Working through swaps in a nanobody against ribonuclease H

The target is ribonuclease H from an unclassified member of the Caudoviricetes: MRLIDFKKMLKENTRNIEIYCDGAIKGVRSKGTKYGGIGIIPVQEDLFDYISIPYIGKDLTNNKLEMLAVLFTILFSLEVSQEYKGKTNINIKSDSEYTVNGYNKNLDKWINQGWKNYSGADVKNKELWQLIERVKYYLNRNRNKYYVNLQWTKGHDNEKYNELADEYAVKAKMEAYEDNDSAFSIEYAIDKANKFITKLEKKEVL
The starting nanobody, numbered like the target by simple count along the chain shown: QVQLVESGGGLVQAGGSLRLSCAASGSFVEYYPMGWYRQAPGKQRELVAAISAPNNTKYADSVKGRFTLSRDNAKNTVYLQMNSLKPEDTAVYYCNVKSGREYWGQGTQVTVSS

The two are predicted to dock like this:
Amino acid sequence: MRLIDFKKMLKENTRNIEIYCDGAIKGVRSKGTKYGGIGIIPVQEDLFDYISIPYIGKDLTNNKLEMLAVLFTILFSLEVSQEYKGKTNINIKSDSEYTVNGYNKNLDKWINQGWKNYSGADVKNKELWQLIERVKYYLNRNRNKYYVNLQWTKGHDNEKYNELADEYAVKAKMEAYEDNDSAFSIEYAIDKANKFITKLEKKEVL
Amino acid sequence: QVQLVESGGGLVQAGGSLRLSCAASGSFVEYYPMGWYRQAPGKQRELVAAISAPNNTKYADSVKGRFTLSRDNAKNTVYLQMNSLKPEDTAVYYCNVKSGREYWGQGTQVTVSS
Repeated sequence: MRLIDFKKMLKENTRNIEIYCDGAIKGVRSKGTKYGGIGIIPVQEDLFDYISIPYIGKDLTNNKLEMLAVLFTILFSLEVSQEYKGKTNINIKSDSEYTVNGYNKNLDKWINQGWKNYSGADVKNKELWQLIERVKYYLNRNRNKYYVNLQWTKGHDNEKYNELADEYAVKAKMEAYEDNDSAFSIEYAIDKANKFITKLEKKEVL
Repeated sequence: QVQLVESGGGLVQAGGSLRLSCAASGSFVEYYPMGWYRQAPGKQRELVAAISAPNNTKYADSVKGRFTLSRDNAKNTVYLQMNSLKPEDTAVYYCNVKSGREYWGQGTQVTVSS
């Protein structure tokens, strides 16, 4: 099959999926361990089940959990879309202005500035942002198959799904608090994401 | 793509024990619900036990107190410890993962003789 015929096939079979995600944290004022969770809720019920992921660690913050929520929403969407014979538009709703602005507006700026802020220190959450950068680069190289539209929401376009995302994030947070061994570290999440993206990149060599 | 490999089935006397294993391959399987279902000849497939993320377990009433479900996230493996087995536990046991599509193993036969 010629490349131009393949690109035409993908365009003609474009679908749209919609996912809501949220993060929740407990223990923010504590010196010790923090407990968190993310919730990921696809609007299309046959896409993947509602997901909650518990996190634990001294380094958890609300912003890190919101970033993980968006990151894994993209990765799960990529995983379930690999066999789809067409283009998938991945529409993600997040109430994190920090994450949405970072993804849509600030990433290019941080790259151009060498990941330094005005004081010469590293941009906050640099490691997670560099992982998101790697994901965006993959998406850009594969824009005939995938497109991510990350939107901020102040209110609810769909109150049901935003409430579910919060509910599942809170459930995961409480599971992490009640059973620490069930929760994941940020380091585990980063390693998992890197391995998945490496696997996707190896398929591109074709 | 998720691939599931079940093991641990076999023939056992009533009152005995078996441990079923389900090894899952896939990039994010530890984040998806997994479970065991069983189907006896002429009957519908029924839930035996399920575990979700977070680590919450559910059991069919008929197996509560006798069966224990556990998950090893490092190995992406779910174990079903079956104790105090009864002839009515005889069935093909199937592992399942729900990640938008339902993925099923090929099944493993458990036969409990009186």
Every structure and every outcome below is computed by a model; none has been measured in an experiment.

Problem 1. The first variant joins a swap in CDR1 to one in CDR2: Ser27→Gly/Asn56→Asp. How does it compare with the parent sequence, here the starting nanobody?

Solution. It ranks far lower, so the parent sequence stays. Binder Ser27 makes a backbone hydrogen bond to target Lys192 and rests against target Phe196, while Asn56 has no lasting contact. The variant gets no trustworthy pose. Glycine has no side chain to cover Phe196, which may be part of the cost, but the two swaps cannot be separated.

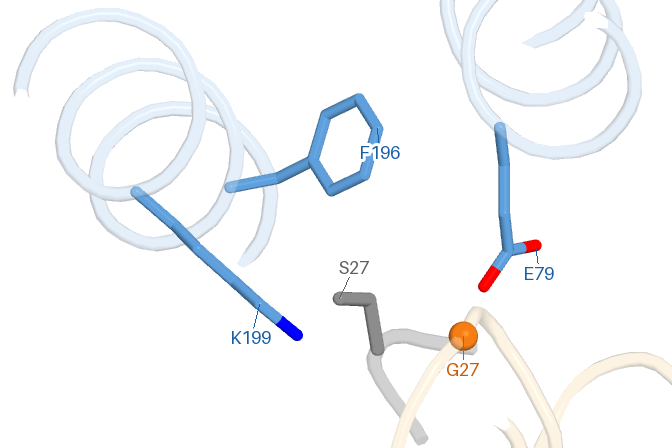
Ser27→Gly laid onto the earlier design's pose, with the old side chain gray, the new one orange and target residues Glu79, Phe196 and Lys199 blue. Throughout, dashed lines are the polar contacts of just the one model drawn; the text goes by what most predictions agree on, which may be fewer bonds.

Problem 2. Phe28→Tyr/Ser99→Arg alters CDR1 and CDR3 together. Does the pair help?

Solution. No: predicted binding is greatly reduced, and the parent sequence is kept. Phe28 sits among target Phe72, Leu75, Phe76, Glu79, Lys192 and Phe196; Ser99 only grazes Leu47, Phe48, Asp49 and Val80. No dependable pose replaces these contacts. Tyrosine's added hydroxyl may suit the largely nonpolar surroundings of Phe28 poorly, though arginine could share the blame.

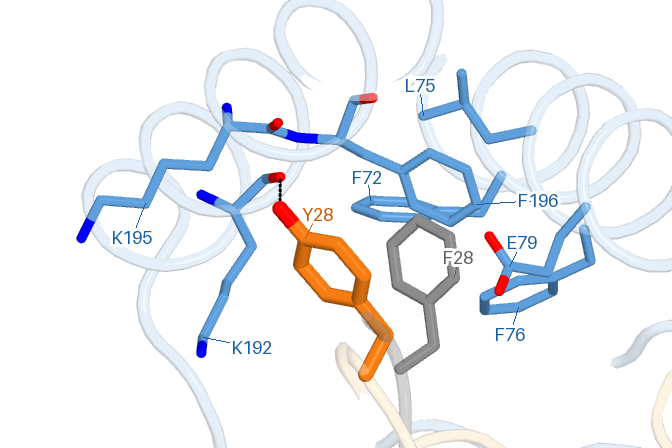
Phe28→Tyr beside target residues Phe72, Leu75, Phe76, Glu79, Lys192, Lys195 and Phe196.

Problem 3. Two CDR1 positions change in Ser27→Gln/Glu30→Val. What is the effect?

Solution. The variant ranks far lower and is set aside. In the parent sequence, binder Glu30 forms a salt bridge with target Lys192, hydrogen-bonds to Tyr188 and lies against Phe184. Valine has no charge to offer Lys192, a likely source of trouble. Ser27, with its own links to Lys192 and Phe196, changes too, and the model settles on no clear pose, so the shares remain unknown.

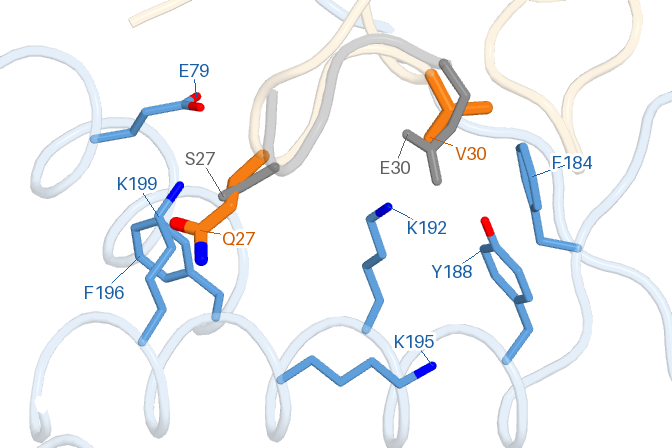
Ser27→Gln and Glu30→Val laid onto the earlier design's pose, near target residues Phe184, Tyr188, Lys192 and Phe196.

Problem 4. Phe28→Tyr returns with a different partner in CDR3: Phe28→Tyr/Ser99→Tyr. Is an aromatic residue at 99 a better companion?

Solution. Predicted binding is again much reduced, and the parent sequence stands. The starting contacts are those of Problem 2: Phe28 buried against Phe72, Leu75, Phe76 and Phe196 of the target, Ser99 hardly involved. Once more the predicted placement is unreliable. The shared Phe28→Tyr swap is a reasonable suspect, but this pair alone cannot convict it.

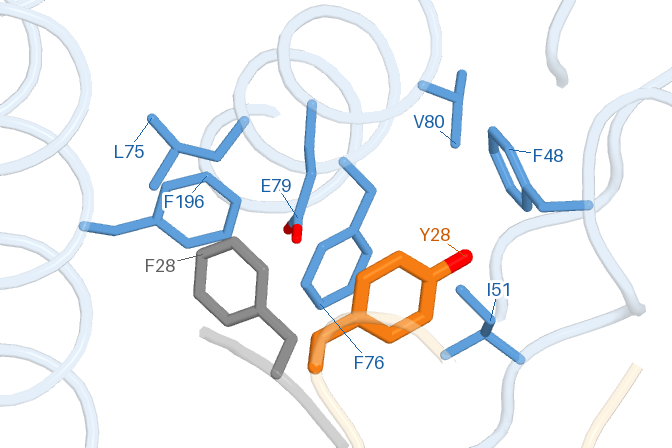
Phe28→Tyr in the second pairing, with target residues Phe48, Ile51, Leu75, Phe76, Glu79, Val80 and Phe196.

Problem 5. Now Phe28→Tyr is made by itself. What does one hydroxyl do?

Solution. The variant ranks lower, though not by the large margin of the two pairs, and it is not carried forward. Since nothing else changes, the loss belongs to this swap. The confident packing of Phe28 on the target's Phe72, Leu75, Phe76 and Phe196 gives way to an uncertain pose, perhaps because a polar group is unwelcome there. The steeper drops in the pairs suggest that Arg99 and Tyr99 add a cost of their own.

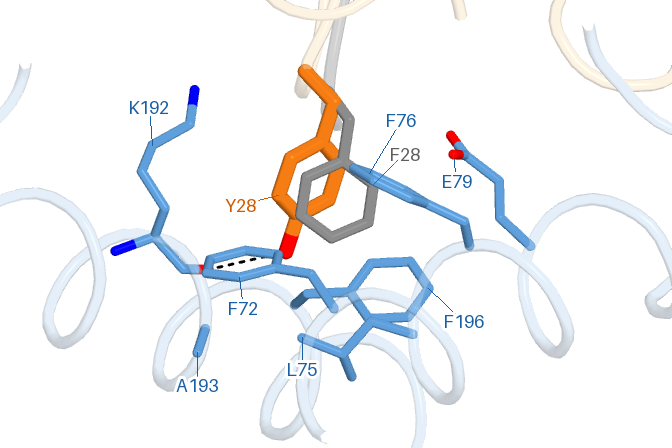
Phe28→Tyr alone, with target residues Phe72, Leu75, Phe76, Glu79, Lys192, Ala193 and Phe196.

Problem 6. Two small or modest residues become bulkier in Asn55→Tyr/Gly100→Leu, in CDR2 and CDR3. Is there room?

Solution. Predicted binding is reduced, and the parent sequence remains. Asn55 lightly touches target Glu175, Asp179 and Ser182; Gly100 lies close to Asp46, Leu47 and Phe48. The variant yields no firm pose. Added bulk at one or both sites may crowd the interface, but which swap matters more is not shown.

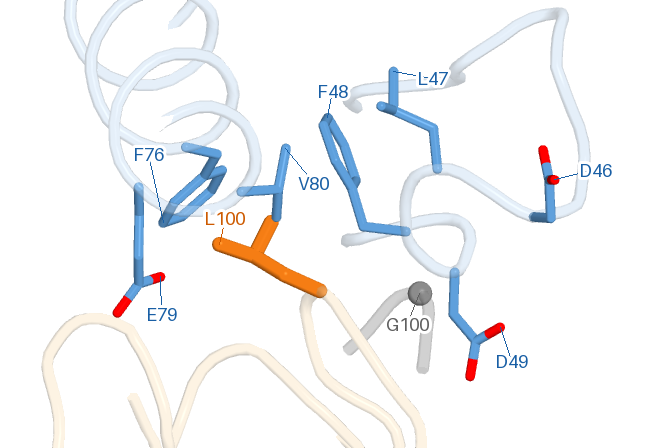
Gly100→Leu laid onto the earlier design's pose, near target residues Asp46, Leu47, Phe48, Asp49, Phe76, Glu79 and Val80.

Problem 7. Ser99→Met puts a longer, nonpolar side chain in CDR3. How does this single swap fare?

Solution. It ranks far higher and becomes the new parent sequence. Where Ser99 made only passing contact, Met99 rests on target Glu79. Nearby, Tyr32 gains packing on Phe48 and Glu79, and the Lys98 side chain hydrogen-bonds to the backbone of Glu45. Methionine's larger nonpolar surface probably suits this region, which includes target Leu47, Phe48 and Val80, better than serine.

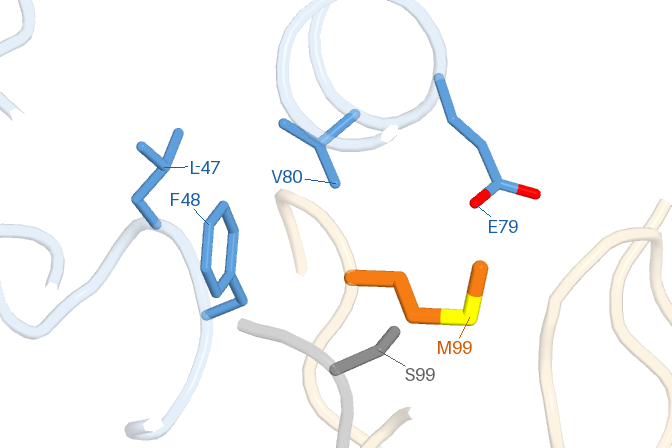
Ser99→Met with target residues Leu47, Phe48, Glu79 and Val80.

Problem 8. Tyr31→Phe removes a hydroxyl in CDR1 but keeps the ring. Does the hydroxyl matter?

Solution. Hardly: predicted binding is essentially unchanged, and the parent sequence keeps its tyrosine. Both residues pack on target Ile53, Phe76 and Phe184; phenylalanine touches Tyr188 where tyrosine touched Phe72. The ring, present in both, seems to do most of the work.

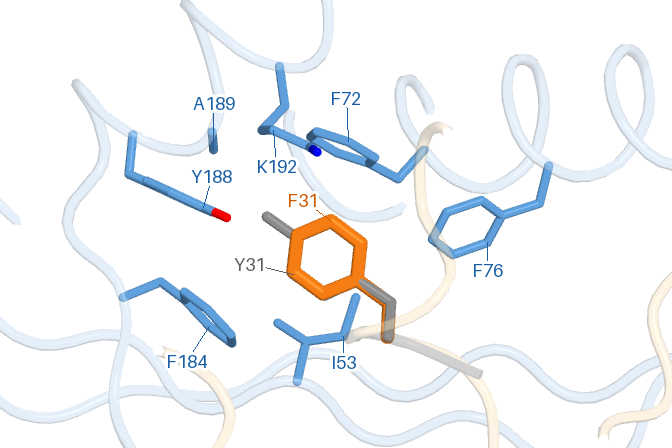
Tyr31→Phe with target residues Ile53, Phe72, Phe76, Phe184, Tyr188, Ala189 and Lys192.

Problem 9. In CDR2, Pro54→Val exchanges one nonpolar residue for another. Are they equivalent?

Solution. Not here: the variant ranks far lower and is dropped. Pro54 packs on target Glu175 and Ser182, whereas Val54 meets Phe184 and Tyr188 in a shifted pose. The shift also costs Ser27 its backbone bond to Lys192 and Tyr32 its packing on Phe48 and Phe76. Proline's rigidity may help hold the loop in its favored shape.

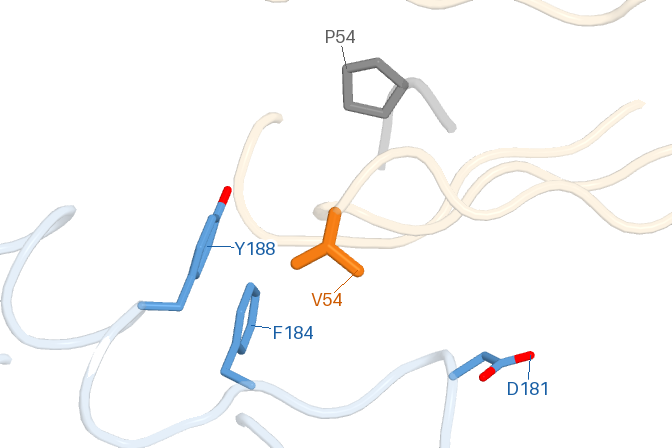
Pro54→Val, with the old binder laid onto the new pose, near target residues Asp181, Phe184 and Tyr188.

Problem 10. Asn55→Gly/Met99→Gln trims CDR2 and makes CDR3 more polar. What follows?

Solution. The pair ranks lower, leaving the parent sequence in place. Asn55 had packed on target Glu175 and bonded to it through its backbone; Gly55 holds nothing steadily. Met99 had packed on Glu79; Gln99 just brushes Tyr50 in a different pose. Glutamine's polarity may fit less well than methionine, but the swaps came together and neither can be singled out.

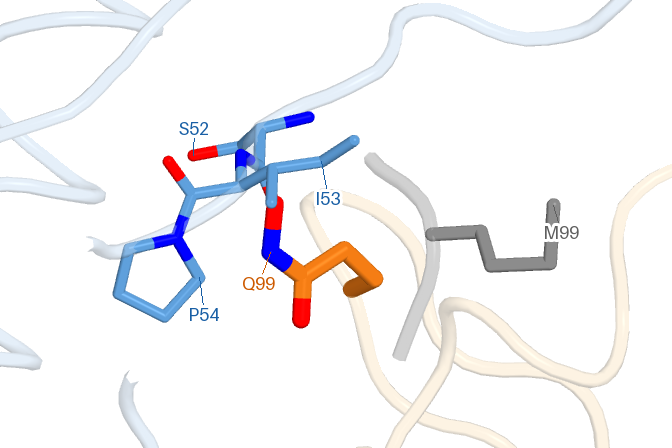
Met99→Gln, with the old binder laid onto the new pose, near target residues Ser52, Ile53 and Pro54.

Problem 11. Tyr31→Phe/Tyr32→Phe strips the hydroxyls from two neighboring CDR1 residues. Is that a loss?

Solution. It is a gain: the variant ranks higher and is the new parent sequence. Tyr32's hydrogen bond to target Glu79 disappears, yet Phe32 still packs on Phe48, Ile51 and Phe76, and now Val80. Phe31 behaves as it did in Problem 8, where it changed little alone, so the gain seems to need Phe32, by itself or with its neighbor. A less polar ring may simply suit these nonpolar residues. The gain comes despite lost contacts at Ser27, Pro54 and Met99.

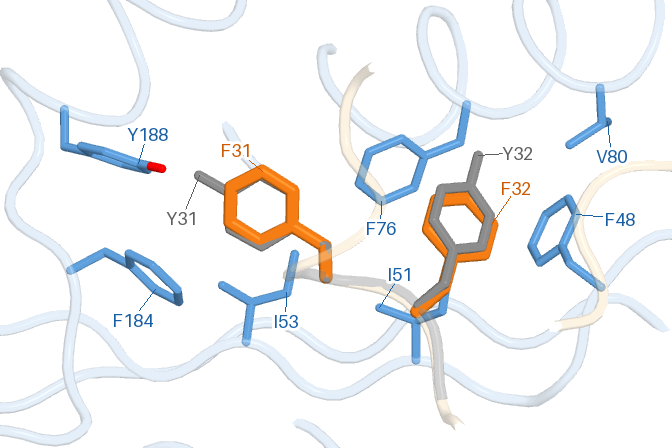
Tyr31→Phe and Tyr32→Phe with target residues Phe48, Ile51, Ile53, Phe76, Val80, Phe184 and Tyr188.

Problem 12. Phe32→Ser/Pro54→Lys places polar side chains in CDR1 and CDR2. Can the interface absorb them?

Solution. Predicted binding falls sharply, and the parent sequence holds. Phe32 had covered target Phe48, Ile51, Phe76 and Val80, and binder Pro54 had packed on target Pro54 and Glu175. No convincing pose survives. Serine is too small and polar to replace a ring on that nonpolar patch, a plausible cause, with lysine's share unresolved.

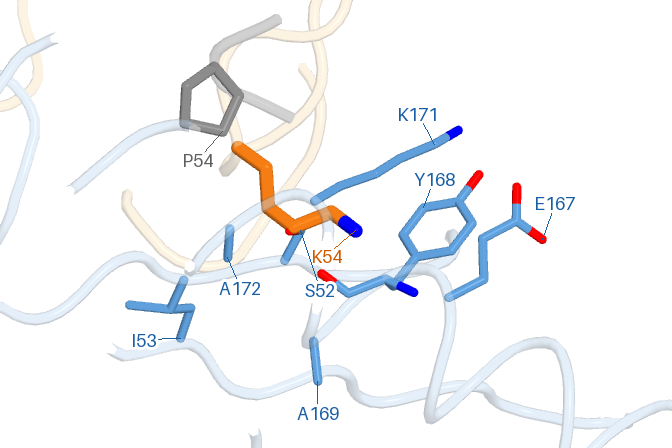
Pro54→Lys laid onto the earlier design's pose, near target residues Ser52, Ile53, Glu167, Tyr168, Ala169, Lys171 and Ala172.

Problem 13. Glu30→Phe/Gly100→Met adds nonpolar bulk in CDR1 and CDR3. Does extra contact pay?

Solution. No, the variant ranks far lower and goes no further. Met100 does gain packing on target Phe48, Phe76 and Glu79, but its backbone bond moves from Leu47 to Asp49 and the pose shifts. Phe30 only skims Phe184 and Tyr188, without Glu30's salt bridge to Lys192. Losing that charge pairing may outweigh the new packing, though the two swaps remain entangled.

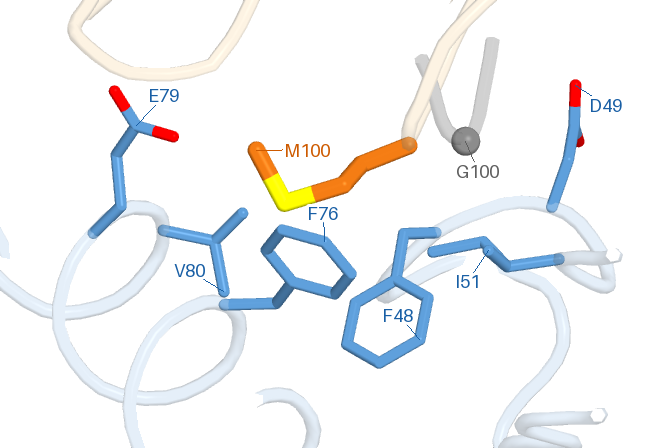
Gly100→Met, with the old binder laid onto the new pose, near target residues Phe48, Asp49, Ile51, Phe76, Glu79 and Val80.

Problem 14. Phe31→Ile/Asn55→Lys keeps CDR1 nonpolar and brings a positive charge to CDR2. Is that enough?

Solution. The variant ranks far lower, and the parent sequence stays. Phe31 had packed on target Ile53, Phe76, Phe184 and Tyr188; Asn55 had hydrogen-bonded to Glu175. A lysine near Glu175 looks reasonable on charge, yet the pose is not reliable. Isoleucine lacks an aromatic ring, which may be what position 31 misses, but the pair leaves this open.

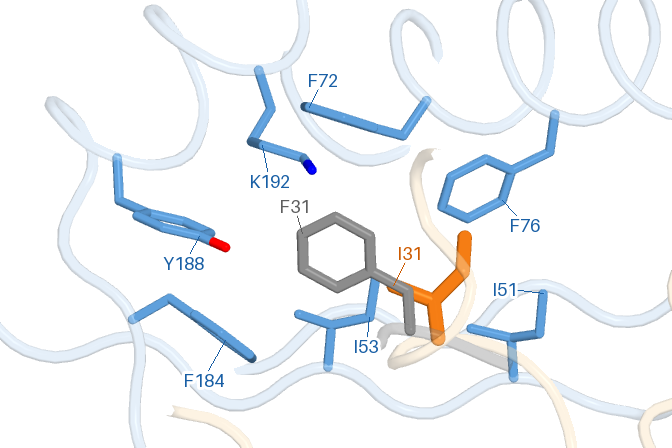
Phe31→Ile laid onto the earlier design's pose, near target residues Ile51, Ile53, Phe72, Phe76, Phe184, Tyr188 and Lys192.

Problem 15. Val29→Ile/Ser52→Asp makes a slight change in CDR1 and adds a negative charge in CDR2. Do these matter?

Solution. Predicted binding is improved, and the variant becomes the parent sequence. The contacts do not explain why: residue 29 touches nothing steadily before or after, and binder Asp52 only grazes target Ser52, having lost Ser52's faint touches on Tyr50 and Tyr168. Elsewhere, Lys98 gains packing on Asp49 while Asn73 loses a hydrogen bond to the backbone of Ser182. Credit stays with the pair.

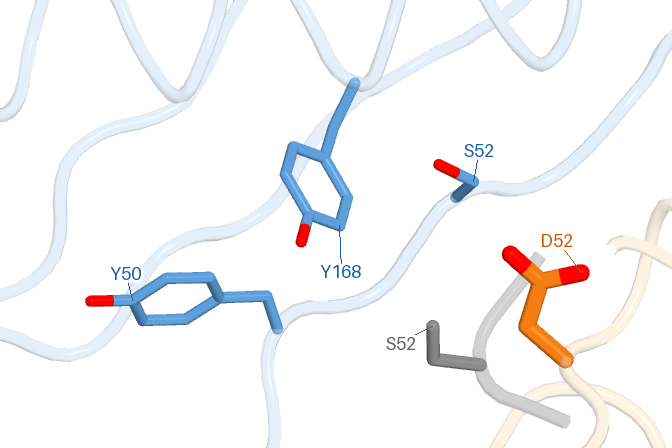
Ser52→Asp with target residues Tyr50, Ser52 and Tyr168.

This last variant is the best design overall, ranked far above the starting nanobody, with a confident predicted interface: QVQLVESGGGLVQAGGSLRLSCAASGSFIEFFPMGWYRQAPGKQRELVAAIDAPNNTKYADSVKGRFTLSRDNAKNTVYLQMNSLKPEDTAVYYCNVKMGREYWGQGTQVTVSS

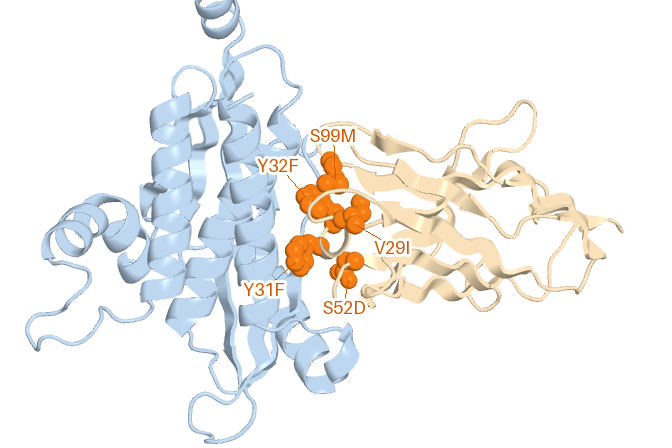
The whole final complex, with the target pale blue, the binder pale orange and the side chains that differ from the start shown as orange spheres.

What does this target want from a binder? The predictions favor a CDR1 that carries most of the interface. Position 28 wants phenylalanine, set among target Phe72, Leu75, Phe76 and Phe196; tyrosine alone is costly. Positions 31 and 32 favor aromatic rings: phenylalanine and tyrosine are nearly equal at 31, while phenylalanine appears preferable at 32. Position 30 favors glutamate, whose negative charge pairs with target Lys192; both nonpolar replacements sit in variants that rank far lower. Ser27 is best left alone, on similar paired evidence.

In CDR2, proline at 54 is favored, since valine alone ranks far lower. Asn55 also looks worth keeping, though its swaps were never tested singly. In CDR3, methionine at 99 is clearly favored over serine, and glycine at 100 seems better than bulkier residues, again with doubt from pairing. Lys98, never swapped, reaches the Glu45 backbone and forms a salt bridge with Asp49 in the final model, which argues for keeping it. Above all, the predictions advise against polar groups on the Phe72–Phe76 patch, loss of the charge facing Lys192, and bulk that gains contacts while shifting the pose.